Mutating a nanobody against a Wzt C-terminal domain protein

The target is a bacterial Wzt C-terminal domain-containing protein, and the sequence here may be just one domain of it.

Target sequence: MDIQIAALCDAATDSHGKLNILGTFDTINAGQLPAVHPQCSIALRLVFNKMEEGHKELKLTFVDEDGKLVMPSIDIPVDVQVPDDTSFISRNFIINIQQLRFERAGHFGIDIALAGHHVGSIPLLVRHTAAAQPPQDA

The site is a set of strands and adjoining loops that mixes hydrophobic side chains with acidic ones and histidines. The binder is a nanobody.

Starting nanobody: QVQLVESGGGLVRTGGSLRLSCAASGSISSIYVTKWYRQAPGLQREWIATITSFNLVYYASSVEGRFTGSRENEETVYLYLNNLEPEDTAVYYCEVRDPLTAETYWGQGTQVTVSS

Computed backbone of the complex, before any changes:
Amino acid sequence: MDIQIAALCDAATDSHGKLNILGTFDTINAGQLPAVHPQCSIALRLVFNKMEEGHKELKLTFVDEDGKLVMPSIDIPVDVQVPDDTSFISRNFIINIQQLRFERAGHFGIDIALAGHHVGSIPLLVRHTAAAQPPQDA
Amino acid sequence: QVQLVESGGGLVRTGGSLRLSCAASGSISSIYVTKWYRQAPGLQREWIATITSFNLVYYASSVEGRFTGSRENEETVYLYLNNLEPEDTAVYYCEVRDPLTAETYWGQGTQVTVSS
């Protein structure tokens, strides 16, 4: 199995097996903490060969730099069937996240596991950007 | 039950190298973040490195450029100690947190001694 695409993005859609991705990002700049990111998506495209047919579980685990969950783990059952006339099949996964909450700035990550084994990851930096107000005349 | 075992410590001359390992056993199915600490006699435990499953490894300024961390697999993490100095003499510990239970686990430590 190969990960062809793994990204955080503003939005993603699947058009007849074509994965559309809008606005990939790896950093959130927050003016206040705790911060809430209203909407984003995880977009994945996995490629399976004929030796990989069968039922599998895809698990996404979103953790902070201390190893604590940011949100509950996402478990997705996957049934891989590779047609006789091809040597591979591609599968797209789109996970929409609303109201993603961060208690602190720092490094975060999404661990990607298939059938209980780590296969890839998506990093995220949450940065606290305190804007200094310009001096004001008293 | 989860057990963490550090190994790879020993006596080495100034400028030498060691490879430390942190291995988990028991009920932890995956390690996402491992932290390395050290404690010299009479001093407080000092954070020195964080190794993640999401392609980030970062170090305290005191060891950056000399120490390198890597994840071997879901149960084992390495810390490579290069260009060792006598001030690196300490007991080295790894810390792992279970993401589901939020429980923190520590190993028993491995002694690193750097001679002049």

All structures and effects on binding described here are computed, with none measured. Numbering runs sequentially along each chain and follows no antibody scheme.

At the start, the nanobody's CDR1 reaches the target's acidic Glu65–Asp66 loop, where binder Lys35 forms a salt bridge with Asp66. CDR2 lies over target residues His107 to Gly109, and CDR3 meets target Leu69. Each variant is made from the best design so far, called the reference, and compared with it. All mutations are in the binder.

1. What does Pro99Gly in CDR3 do? It is predicted to be deleterious. Proline rests against target Leu69, whereas with glycine the nanobody cannot be placed reliably on the target. Glycine removes a nonpolar ring and frees the backbone, so the loss may reflect both less packing and a looser loop.

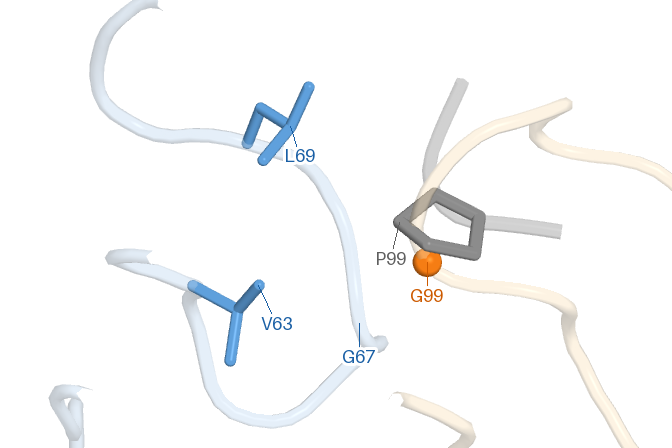
Pro99Gly is shown with the old side chain in gray, the new residue in orange, and target Val63, Gly67 and Leu69 in blue. Each close-up shows one of several predicted models, with close polar atoms joined by dashes; the text goes by what most predictions agree on, which may be fewer bonds.

2. How does Pro99Asn fare together with Ser53Thr in CDR2? This variant underperforms the reference in silico. Binder Ser53 normally hydrogen-bonds to target Asp111 while Pro99 meets target Leu69, but the new contacts are uncertain. Threonine keeps a hydroxyl, so losing proline is a plausible cause, although the pair does not separate the two effects.

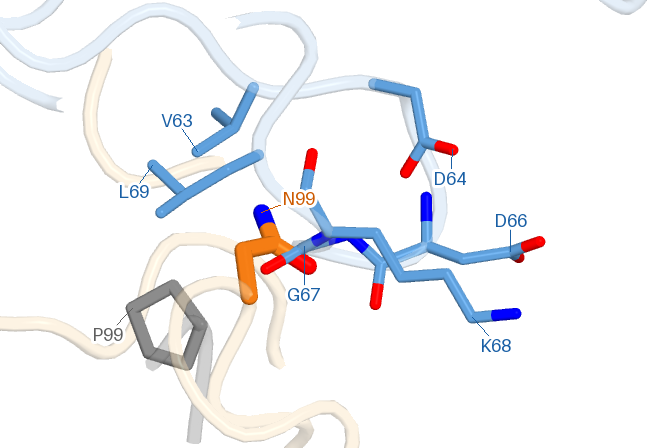
Pro99Asn is shown near target Val63, Gly67 and Leu69, with the variant laid onto the reference's pose.

3. What happens with Phe54Met and Tyr58Asn, both in CDR2? Predicted affinity is lower. In the reference, binder Phe54 covers target Val63, Phe108 and Gly109, and binder Tyr58 hydrogen-bonds to target Glu65. With both rings gone, no dependable binding arrangement emerges. Flexible methionine may cover that patch less well than a flat ring, but either mutation could be responsible.

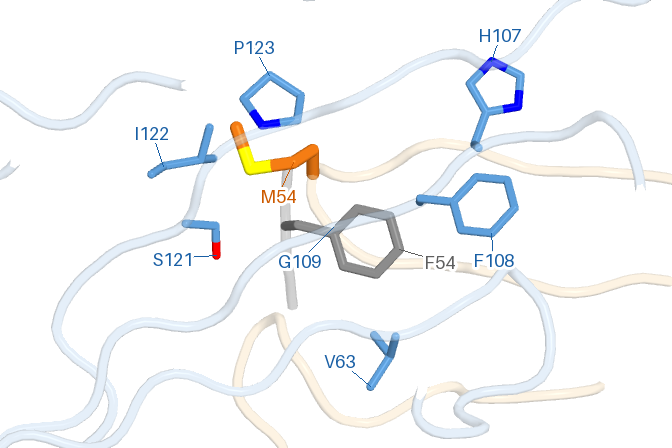
Phe54Met is shown among target Val63, His107, Phe108 and Gly109.

4. What about Ile31Ala in CDR1 with Tyr58Phe? The pair outperforms the reference in silico by a wide margin, and both mutations are carried forward. Isoleucine makes no lasting contact, while the smaller alanine settles against target Thr61 and Asp111. Binder position 58 trades its hydrogen bond for packing against target Glu65 and His107. Binder Ser30 gains a hydrogen bond to target Asp111 and contact with His118, and binder Phe54 reaches target Asp64. Meanwhile, binder Tyr32 leaves target Thr61 and Asp111, and binder Ser53 loses its hydrogen bond. CDR1 may be seating better, though neither mutation can take sole credit.

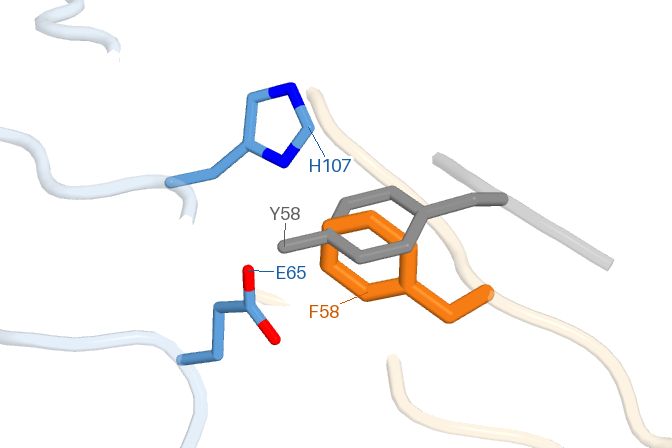
Tyr58Phe is shown beside target Glu65 and His107.

5. What does adding a hydroxyl through Phe54Tyr change? It is predicted to be neutral, and the reference stands. The ring stays against target Val63, His107, Phe108 and Gly109, gives up packing with Asp64, and gains hydrogen bonds to the backbone of target Asp64, Glu65 and His107. These bonds may only repay the cost of stripping water from the polar groups.

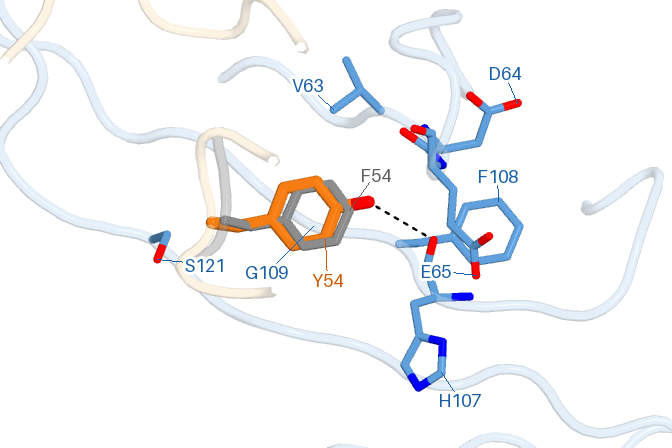
Phe54Tyr is shown with target Val63 to Glu65 and His107 to Gly109.

6. And if Phe54Tyr comes with Arg97Tyr in CDR3? The combination is expected to reduce affinity sharply. Binder Arg97 lies against target Gly67 and hydrogen-bonds to its backbone, whereas the variant has no reliable placement. Since Phe54Tyr alone is neutral on this reference, suspicion falls on position 97, where a rigid ring may not reproduce arginine's reach and bonding.

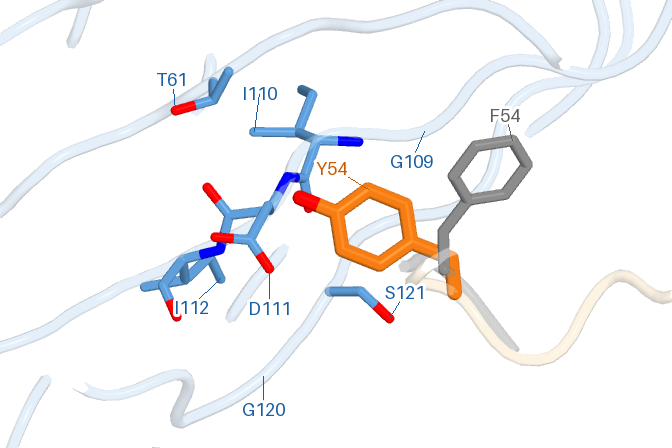
Phe54Tyr is shown near target Thr61, Gly109, Asp111 and Ser121, with the variant laid onto the reference's pose.

7. How does Ser30Asn in CDR1 compare? It underperforms in silico. Serine hydrogen-bonds to target Asp111 and touches His118. Asparagine bonds instead to the backbone of target Gly116 and touches both His117 and His118, while binder Leu100 loses contact with target Lys59. A short hydroxyl paired with a carboxylate appears to be worth more here than the replacement contacts.

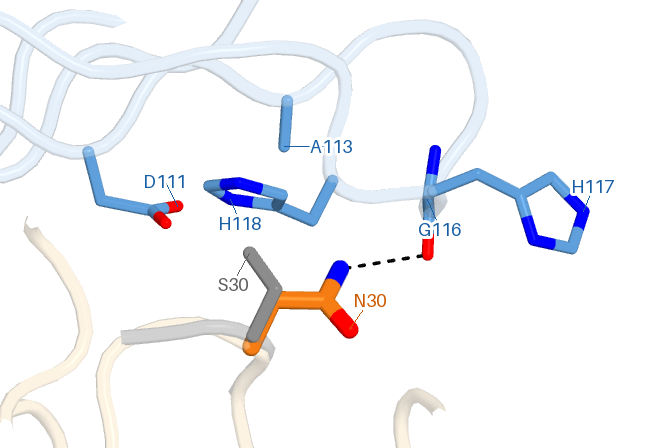
Ser30Asn is shown near target Asp111, Gly116, His117 and His118.

8. What follows from shrinking a CDR2 side chain with Phe58Ser? Predicted affinity is higher, and this variant becomes the reference. Phenylalanine leans on target Glu65 and His107, while serine only grazes Glu65. However, binder Ser53 regains its hydrogen bond to target Asp111 and binder Leu56 reaches target Glu65, although binder Phe54 leaves target Asp64. Removing the ring may let its neighbors settle more favorably.

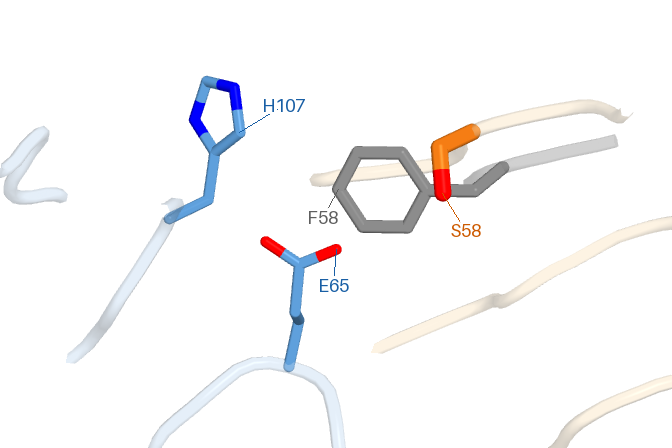
Phe58Ser is shown next to target Glu65 and His107.

9. What do two tyrosines do, Val33Tyr in CDR1 and Phe54Tyr? Together they are predicted to be strongly deleterious. Valine fits against target Glu65, Asp66 and Gly67, but neither tyrosine can be positioned with confidence. Phe54Tyr is neutral on the previous reference, so crowding at binder position 33 is the likelier explanation.

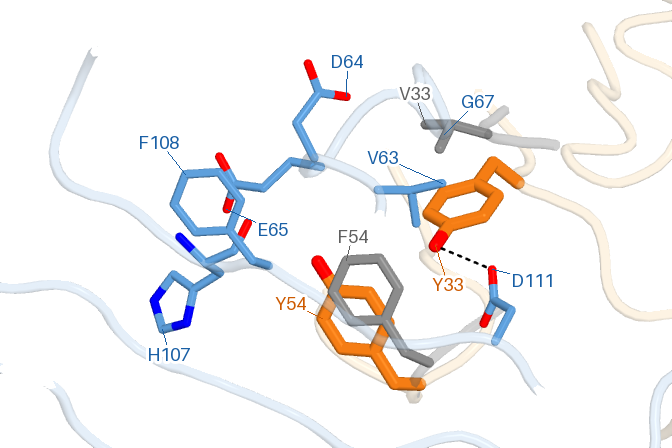
Val33Tyr and Phe54Tyr are shown with target Val63, Glu65, Gly67, His107 and Phe108.

10. Where does Val33Ser with Ser58Gln lead? Predicted affinity is much lower. Serine only brushes the target's Glu65 to Gly67 stretch that valine covers, and binder Pro99 loses contact with target Gly67. Glutamine gains a hydrogen bond to target Glu65 and binder Phe54 reaches target Asp64, but these do not compensate. Binder position 33 may need roughly valine's size, although glutamine could share the blame.

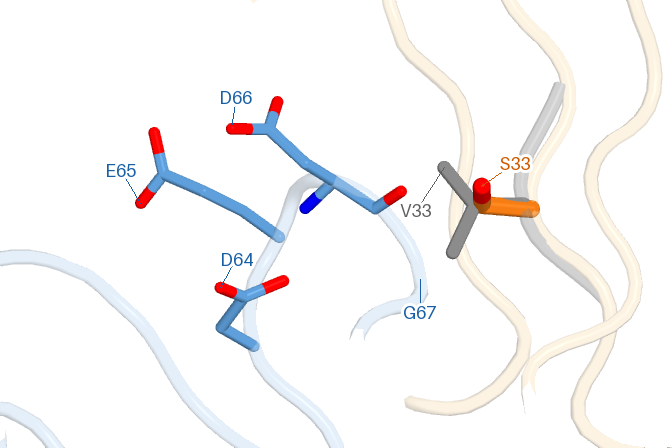
Val33Ser is shown beside target Asp64, Glu65, Asp66 and Gly67.

11. What is the effect of Ser30Asp with Phe54Ile? The variant greatly underperforms in silico. Its binding arrangement is unresolved, so only the old contacts offer clues. Aspartate puts a negative charge where serine bonds to the acidic target Asp111, and branched isoleucine replaces the flat ring over target Val63 and His107 to Gly109. Repulsion, poorer fit or both could explain the result.

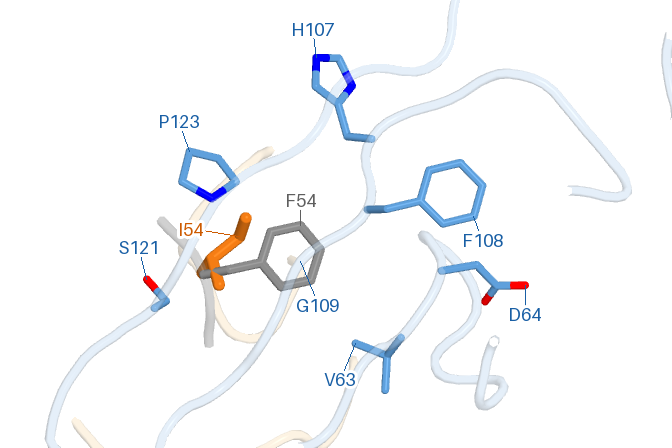
Phe54Ile is shown among target Val63, His107, Phe108 and Gly109.

12. How about Thr52Ser in CDR2 with Asp98Arg in CDR3? These are expected to reduce affinity substantially. Serine turns threonine's glancing contact with target Glu65 into packing, while arginine finds no steady partner where aspartate skims target Gly67. Those local changes explain little. Farther away, binder Ser30 loses target Asp111 and His118, and binder Ala31 exchanges target Thr61 for His118. This disturbance of CDR1 may outweigh binder Phe54's added contacts with target Asp64 and Glu65.

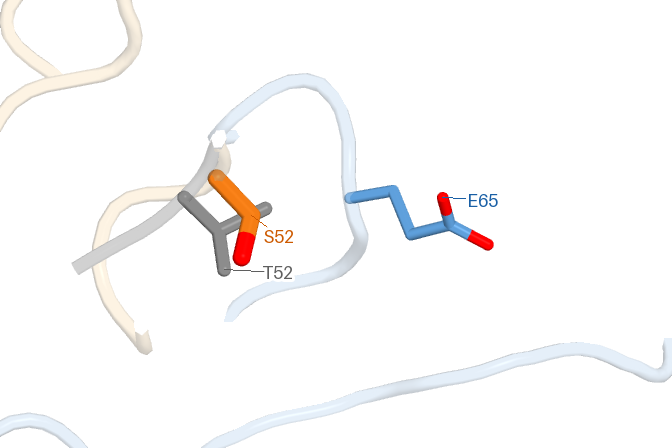
Thr52Ser is shown with target Glu65.

13. What does Pro99Thr do to the design? It is predicted to be highly deleterious. Threonine keeps proline's contacts with target Val63 and Gly67 but loses Leu69. In CDR1, Ser30, Ala31 and Val33 let go of target Asp111, Thr61 and Glu65, respectively, and new contacts elsewhere with target Asp64, Lys68 and His117 do not make up the difference. Every variant lacking this proline falls behind, suggesting that its ring supplies both packing and loop shape.

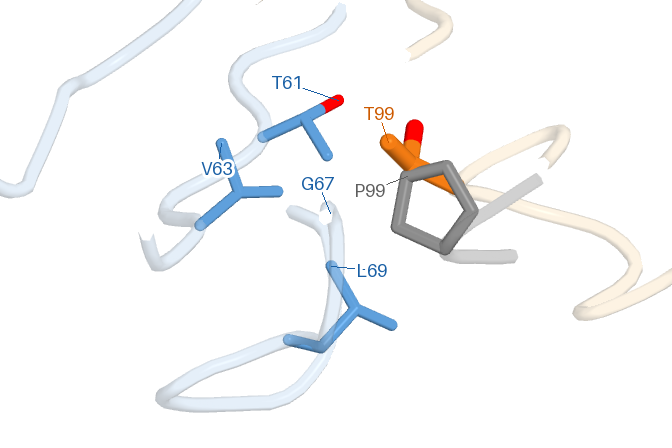
Pro99Thr is shown near target Thr61, Val63, Gly67 and Leu69.

14. What comes of a positive charge in CDR2, through Thr52Lys? Predicted affinity is far lower. Threonine scarcely reaches target Glu65, and with lysine no trustworthy model of the complex results. An acidic neighbor might seem to suit lysine, but there may be too little room for so long a side chain.

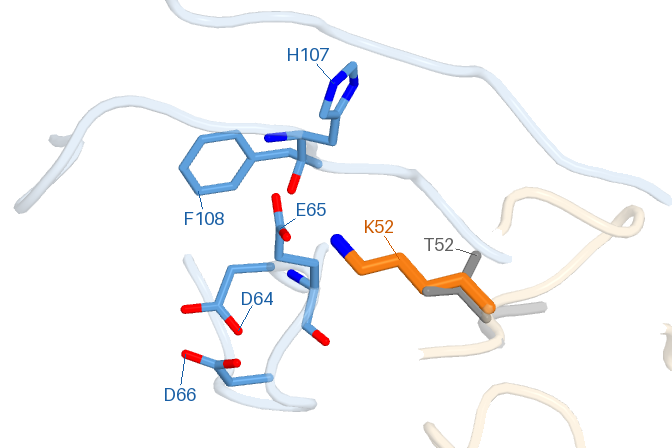
Thr52Lys is shown near target Asp64, Glu65, Asp66 and His107, with the variant laid onto the reference's pose.

15. How does Leu56Phe in CDR2 fare? It is expected to enhance affinity and is kept. Both side chains lie against target Glu65 and His107. Elsewhere, binder Val33 loses target Glu65 and binder Leu100 loses target Leu69. The contacts alone do not explain the gain, though an aromatic ring may offer the histidine a broader, flatter surface.

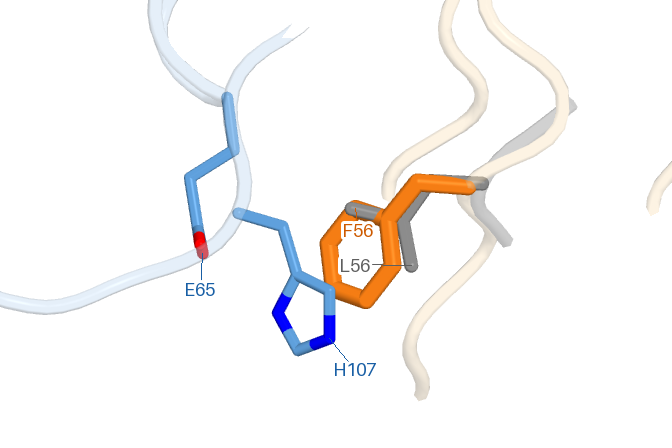
Leu56Phe is shown beside target Glu65 and His107.

The best design overall carries Ile31Ala, Leu56Phe and Tyr58Ser, and it far outperforms the starting nanobody in silico, with a confidently modelled interface.

Final nanobody: QVQLVESGGGLVRTGGSLRLSCAASGSISSAYVTKWYRQAPGLQREWIATITSFNFVSYASSVEGRFTGSRENEETVYLYLNNLEPEDTAVYYCEVRDPLTAETYWGQGTQVTVSS

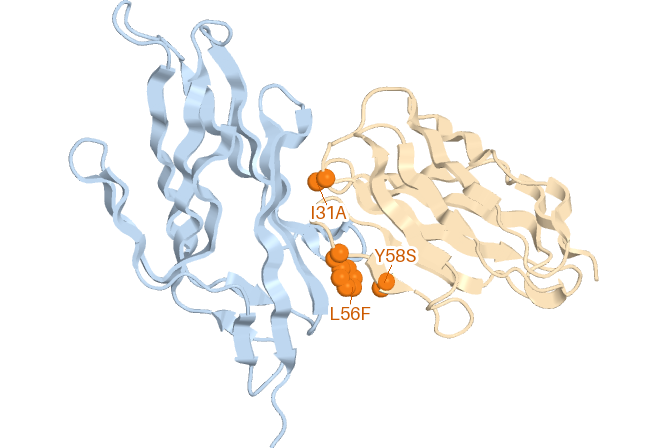
The whole final complex is shown with the target in pale blue, the binder in pale orange, and side chains that differ from the start as orange spheres.

What, then, does this target want from a binder? In CDR1, the predictions favor small residues facing target Asp111, with serine at position 30 to hydrogen-bond and probably alanine at 31 to pack closely. Binder Val33 fits against target Asp66 and Gly67. In CDR2, they favor Ser53 as a second partner for target Asp111, phenylalanine or tyrosine at 54 over the strands, phenylalanine at 56 beside target His107, and a small serine at 58. In CDR3, they favor Arg97 against the backbone of target Gly67, and Pro99 against target Val63 and Leu69. Binder Lys35, framework Glu74 and Leu100 complete the interface at target Asp66, His117–His118 and Lys59, respectively, though no variant tests them.

The predictions argue against replacing binder Pro99, lengthening Ser30 or putting lysine at 52. Less directly, because the evidence comes from paired mutations, they disfavor resizing Val33, removing the ring at 54 or swapping Arg97 for tyrosine. Across the site, they appear to reward side chains that fit the available space more than side chains that simply add hydrogen bonds.